Editing a nanobody against an LprI domain protein

The target is a lysozyme inhibitor LprI N-terminal domain-containing protein from Nitratifractor, possibly just one domain of it: MKIFPRFIAGVFLSTALWAMPSDYCPQPPWCSTDWSLLSPGERTVCSDEILSIEDNLLSSIYRHLQFYPSIDVDALRLEEKAWLRRRNRIADRDELMLFYLERIRVLAERLARARRMR

The starting binder is a 125-residue nanobody: DVQLVESGGGSVQAGGSLRLSCAASGKTFSIYAMGWFRQAPGKEREGVAAGYTRTGSTYYADSVKGRFTVSLDNAENTVYLQMNSLKPEDTALYYCAALRLIVIPDGGLDAEFYWGQGTQVTVSS

In silico complex, binder last:
Amino acid sequence: MKIFPRFIAGVFLSTALWAMPSDYCPQPPWCSTDWSLLSPGERTVCSDEILSIEDNLLSSIYRHLQFYPSIDVDALRLEEKAWLRRRNRIADRDELMLFYLERIRVLAERLARARRMR
Amino acid sequence: DVQLVESGGGSVQAGGSLRLSCAASGKTFSIYAMGWFRQAPGKEREGVAAGYTRTGSTYYADSVKGRFTVSLDNAENTVYLQMNSLKPEDTALYYCAALRLIVIPDGGLDAEFYWGQGTQVTVSS
Repeated sequence: MKIFPRFIAGVFLSTALWAMPSDYCPQPPWCSTDWSLLSPGERTVCSDEILSIEDNLLSSIYRHLQFYPSIDVDALRLEEKAWLRRRNRIADRDELMLFYLERIRVLAERLARARRMR
Repeated sequence: DVQLVESGGGSVQAGGSLRLSCAASGKTFSIYAMGWFRQAPGKEREGVAAGYTRTGSTYYADSVKGRFTVSLDNAENTVYLQMNSLKPEDTALYYCAALRLIVIPDGGLDAEFYWGQGTQVTVSS
């Protein structure tokens, strides 16, 4: 986890109940830009370790969906663009957390369905 | 791999309280979040509250803030929902959910959602 060193050392000791394989979590790559250029939602994601992990999770699910023939990739891209515009306007951390969890739920269930299809 | 068992639903009058419980068993070591969703007849399932297992941080839908409290017992892999000042519009089937994170070989993340059977909450006026 060398890309985001500010998440690496001392965040916490690893526990058996942890989902992540290490004491650190990746920050989204776009958080390395000047934060004055970020929207309110983007700043909130970059400043919160949990939201940063959820953004990386969502990005990974979104990327993997595009490999399945049952997925209309153009429709998925339009959905994601619209979702990101709404995300960018949500500065409140609690609201943004639930906004992310709902989207992760939707896309993760679509991925599970796509994996079951041939 | 993760089984969720819910309890605590029932019927109460408006202004009353209920406490929901949900215990996770199985391969619980990678559970990232636990929380509650609800679905009223004819409506889509909506998120109510969630807890993050690492920090114990909690998050709430606007419609329930100040009335509902989610809490996690990481030692027991159990999430609770304390529901106070209940309103008829809180009537729904309440589902416990768990989000398990998986690191995949390319360094990316994947997720599995697990659902309880649902427990009915009915609030009469």

The site is mostly helical, with hydrophobic target residues such as Ile50, Leu57 and Met97 among charged ones such as Glu49, Asp94 and Arg115. All three of the binder's CDR loops and some framework residues touch the target. Numbering runs sequentially along each chain, without an antibody scheme. Every structure and every verdict on binding here is computed, not measured. Each candidate is made from the current lead and compared with it.

Would the binder bind better or worse with Ile104 to Thr and Asp110 to Glu, both in CDR3? Worse, the prediction says. Ile104 only grazes the target's Ser60 and His64, while Asp110 forms a salt bridge with its Arg115. Glutamate keeps the charge but reaches farther, and threonine offers less hydrophobic surface. The candidate has no reliable pose, and either edit could be responsible.

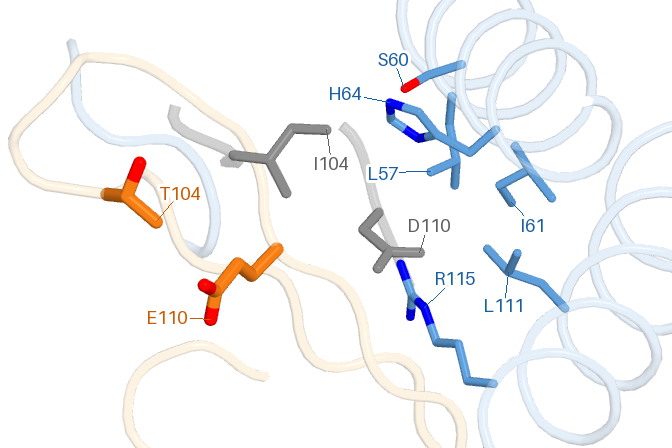
Asp110 to Glu and Ile104 to Thr, laid onto the earlier pose near target Ser60, His64 and Arg115, with old side chains gray, new ones orange and target residues blue. Throughout, dashed lines are the polar contacts of just the one model drawn; a bond that most other predictions lack is treated as absent in the text.

If only improvements are worth keeping, does Leu109 to Ile in CDR3 qualify? It does not; predicted binding goes down. Leu109 rests against the target's Met20, Asn56 and Leu57, and its backbone hydrogen-bonds to Ser60. With isoleucine the binder cannot be placed with confidence. The two are equal in size, so branching nearer the backbone may be what spoils the fit.

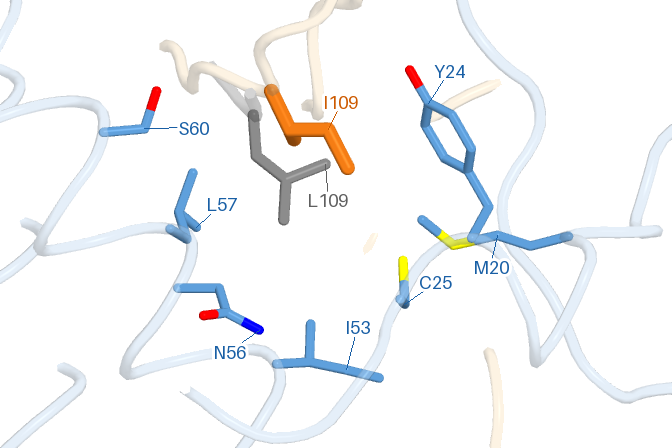
Leu109 to Ile, beside target Met20, Asn56, Leu57 and Ser60.

Is Tyr59 to Met in CDR2, with Ala111 to Glu in CDR3, a gain, a loss or neutral? A large predicted loss. Tyr59 lies against the target's Arg93, Asp94 and Met97, and Ala111 against its Leu57. No dependable pose remains. Removing a broad ring and putting a charge beside a leucine are both plausible causes.

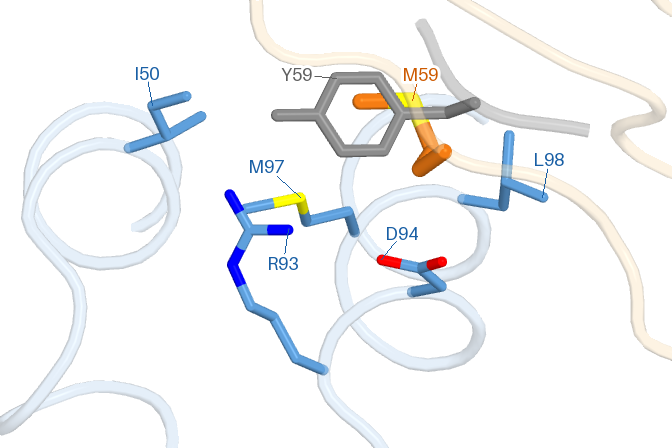
Tyr59 to Met, near target Arg93, Asp94 and Met97.

Does Phe29 to Ser in CDR1, with Arg54 to Lys in CDR2, at least match the current lead? Yes, it about matches it in predicted binding. Phe29 only brushes the target's Leu17, while Arg54 touches Trp18 and forms a salt bridge with Glu49. Neither replacement holds a steady contact, which suggests these interactions contribute little. The lead stays as it is.

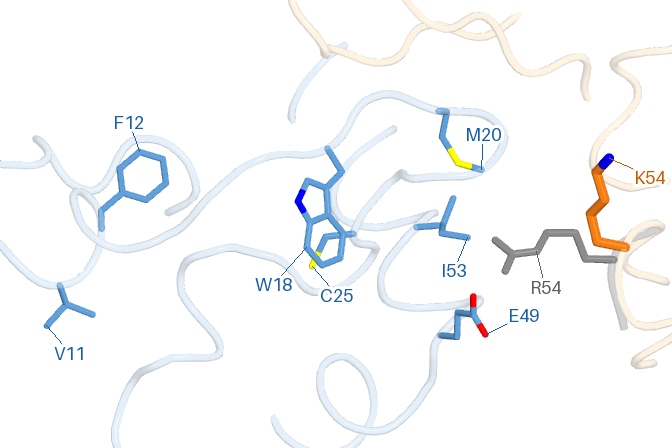
Arg54 to Lys, near target Trp18 and Glu49.

Were the binder to carry Ala50 to Ser in CDR2, how would it fare? Likely on par with the current lead. Both small side chains barely reach the target's Leu98 and Leu101, so the hydroxyl seems to change little. Some packing appears elsewhere, while binder Lys65 loses its salt bridge to target Asp92. The edit is not kept.

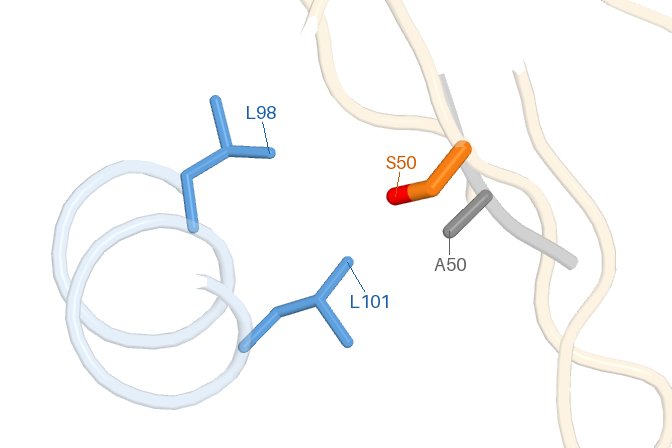
Ala50 to Ser, near target Leu98 and Leu101.

Does Ala33 to Ile in CDR1 make the binder bind better? Yes, predicted binding goes up. Alanine makes no lasting contact, whereas isoleucine reaches the target's Met97 and Leu101, probably filling spare room on a hydrophobic patch. The backbone of binder Tyr60 also gains a hydrogen bond to target Asp94. This candidate becomes the current lead.

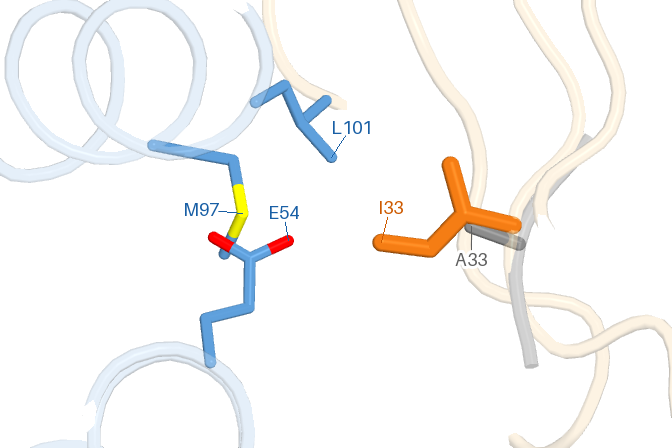
Ala33 to Ile, beside target Glu54, Met97 and Leu101.

Would binding be better or worse after Tyr52 to Thr in CDR2 and Ile104 to Leu in CDR3? Better, as modelled, and both edits carry forward. Position 52 touches the target's Ile50 before and after, and position 104 likewise stays against its His64. Binder Asp106 even loses a salt bridge to target Arg63. The contacts do not explain the gain, and neither edit can be credited alone.

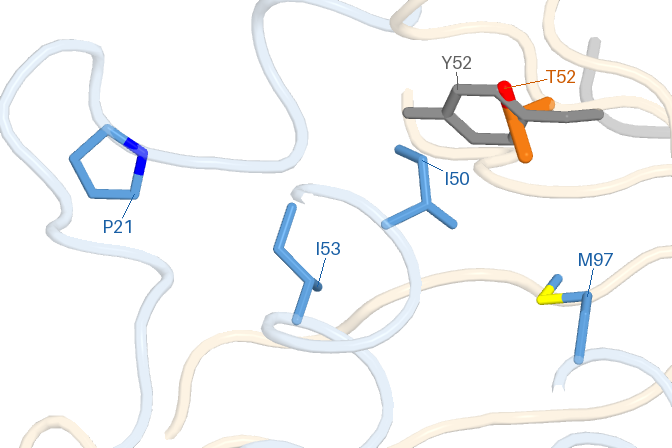
Tyr52 to Thr, near target Ile50, Ile53 and Met97.

Does Ser30 to Pro in CDR1, with Arg54 to Ile in CDR2, qualify as an improvement? It does not; predicted binding is about flat, so the lead stands. Position 30 has no steady contact either way, and isoleucine gives up the salt bridge to target Glu49. Elsewhere, binder Phe37 and Leu99 gain packing while contacts with target His64 disappear. Again the Arg54 bridge looks dispensable.

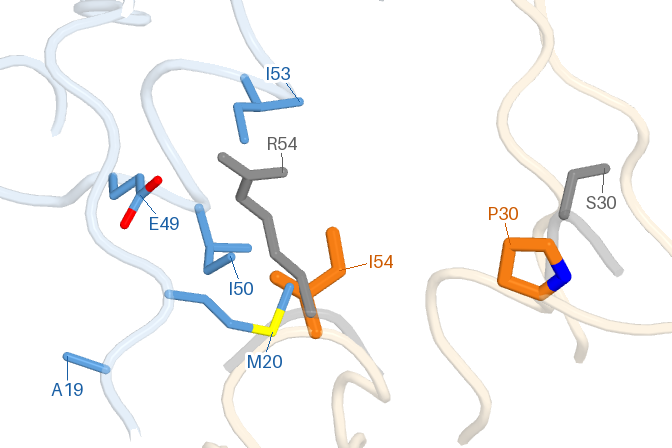
Arg54 to Ile and Ser30 to Pro, near target Met20, Glu49 and Ile50.

Gain, loss or neutral: how should Phe29 to Tyr in CDR1, with Leu109 to Asp in CDR3, be classed? As a predicted loss. Position 29 gives up only a glancing touch on target Ala16. Aspartate keeps the backbone hydrogen bond to target Ser60 but loses the packing on Asn56 and Leu57, and polar links to Glu49 and His64 also go. Position 109 is the likelier cause, since a charge suits a neighbouring leucine poorly and isoleucine also fared worse there.

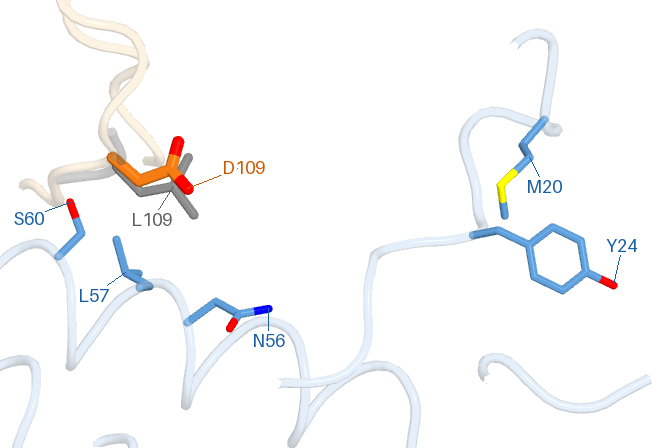
Leu109 to Asp, beside target Asn56, Leu57 and Ser60.

Is a candidate with Tyr32 to Lys in CDR1 and Thr52 to Tyr in CDR2 at least as good as the current lead? Yes, and it is predicted to surpass it, becoming the new lead. The pose shifts. Position 32 trades packing on the target's Ile50 and Ile53 for a hydrogen bond to the backbone of Ser22. Where Thr52 touched just Ile50, the restored tyrosine covers Glu49, Ile50 and Ile53 and hydrogen-bonds to Glu49. Binder Ile33 extends to target Ile50 and Glu54, and binder Ala50 meets Met97. Tyrosine's value at 52 may therefore depend on its neighbours, perhaps on space vacated by Tyr32.

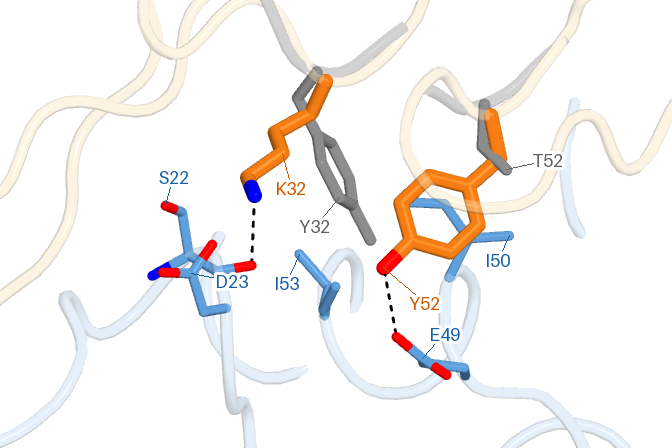
Thr52 to Tyr and Tyr32 to Lys, with the old binder laid onto the new pose, near target Ser22, Glu49, Ile50 and Ile53.

How would the binder fare with Tyr59 to Thr in CDR2? Likely far worse than the current lead. Tyr59 now hydrogen-bonds to the target's Asp48 and spreads across Asp48, Ile50, Arg93, Asp94 and Met97. Threonine touches Asp94, Met97 and Leu98 and bonds to the Asp94 backbone, but the pose moves and binder Ile33 loses much of its packing. Together with the methionine candidate, this suggests the ring helps seat the whole binder.

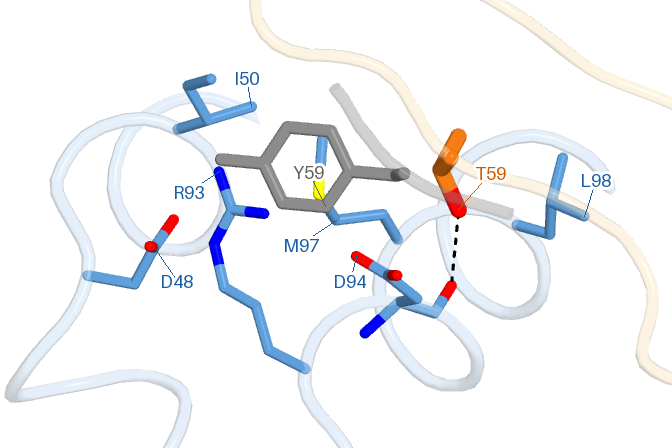
Tyr59 to Thr, among target Asp48, Ile50, Arg93, Asp94 and Met97.

Does Thr55 to Met in CDR2 improve binding? No, it is predicted to bind far worse. Threonine scarcely touches the target's Glu49, while methionine presses against Glu49 and Ile50. Meanwhile binder Tyr52 loses its hydrogen bond to Glu49, and binder Ile33 leaves Ile50 and Glu54. The longer side chain apparently crowds out more useful contacts.

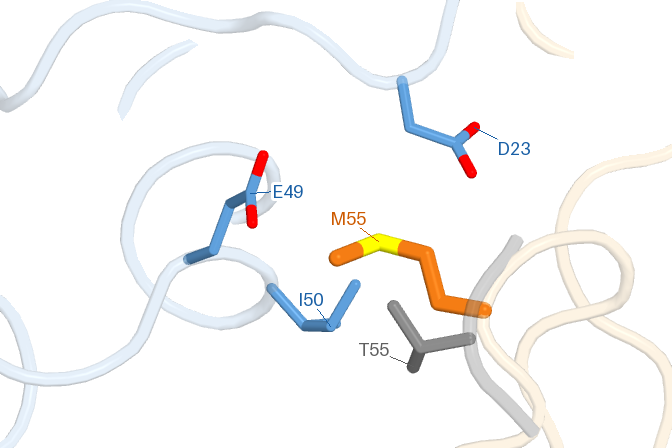
Thr55 to Met, beside target Glu49 and Ile50.

After Leu99 to Ile and Pro105 to Trp, both in CDR3, would the binder hold the target more tightly or less? Much less tightly, by prediction. Leu99 touches the target's Leu57 and isoleucine does not, while position 105 makes no steady contact either way. Binder Ile33 and Ala50 also lose packing, though Lys32 gains a salt bridge to target Asp23. The cause could be the lost leucine contact or a loop reshaped without its proline.

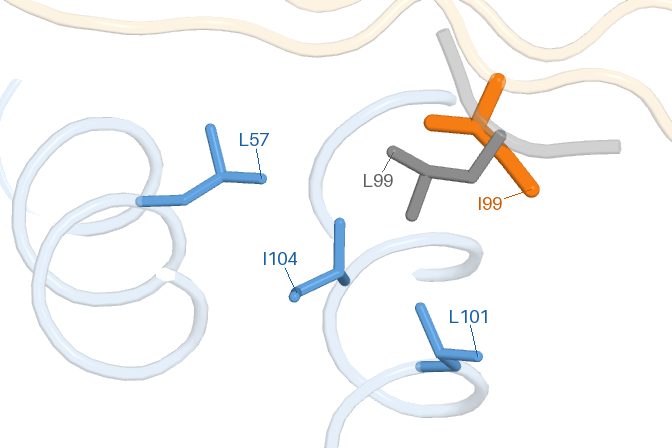
Leu99 to Ile, near target Leu57, Leu101 and Ile104.

Does Thr58 to Ala in CDR2, with Phe113 to Arg in CDR3, qualify as a gain? It does not; predicted binding drops sharply, and no trustworthy pose emerges. Thr58 bonds to the target's Arg93 through its backbone, which alanine could also do. Phe113 sits on the target's Leu101, Ile104 and Arg105, where arginine would meet hydrophobic surface and a like charge. That makes it the stronger suspect, though it is not tested alone.

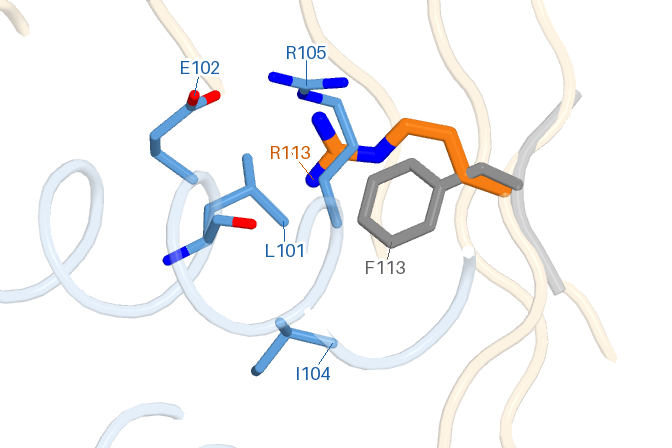
Phe113 to Arg, laid onto the earlier pose near target Leu101, Ile104 and Arg105.

Is Leu104 to Lys with Asp106 to Gly, both in CDR3, a gain, a loss or neutral? A large loss in computed binding. Leu104 leans on the target's His64 and Asp106 hydrogen-bonds to it; neither replacement keeps a steady contact. Binder Ile33, Ala50 and Tyr52 lose contacts too, despite a new salt bridge from Lys65 to target Asp94. Since an earlier candidate lost the His64 contacts without penalty, a wider disturbance of the loop may be involved.

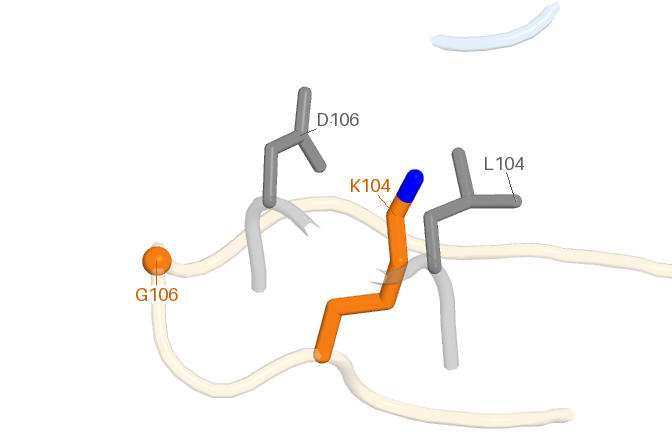
Leu104 to Lys and Asp106 to Gly, with the old binder laid onto the new pose and no target residue near enough to draw.

The best design carries Tyr32 to Lys, Ala33 to Ile and Ile104 to Leu, with position 52 back at tyrosine. It has a confidently modelled interface and is predicted to bind far better than the start.

Its sequence is: DVQLVESGGGSVQAGGSLRLSCAASGKTFSIKIMGWFRQAPGKEREGVAAGYTRTGSTYYADSVKGRFTVSLDNAENTVYLQMNSLKPEDTALYYCAALRLIVLPDGGLDAEFYWGQGTQVTVSS

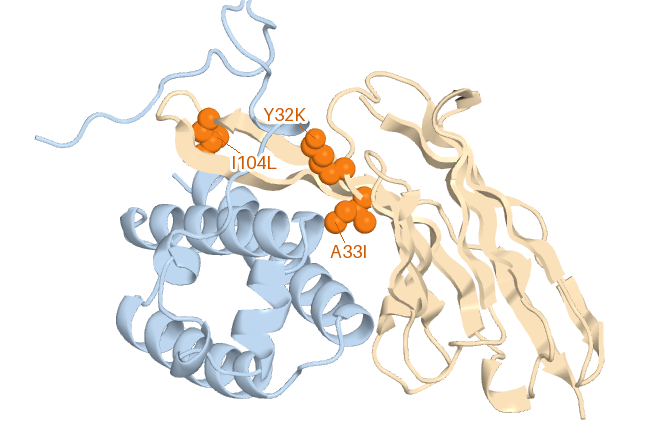
The final complex, with the target pale blue, the binder pale orange and side chains that differ from the start as orange spheres.

The predictions favor well-fitted hydrophobic packing on this target's helices, edged with hydrogen bonds. Single edits give the clearest support to binder Ile33 against target Met97 and Leu101, Tyr59 reaching from Asp48 to Met97, and Leu109 against Asn56 and Leu57. Paired edits support, less directly, Lys32 with Tyr52 around target Ser22, Glu49 and Ile53, Leu99 on Leu57, Leu104 with Asp106 at His64, and Phe113 on the target's Leu101 and Ile104.

Binder positions 29, 30 and 54 appear tolerant, and 50 accepts serine. The predictions argue against a long side chain at 55, losing the ring at 59 and even an isoleucine at 109. They also suggest avoiding charges at 109, 111 and 113, which face hydrophobic surface, and any new contact that displaces the packing around binder Ile33.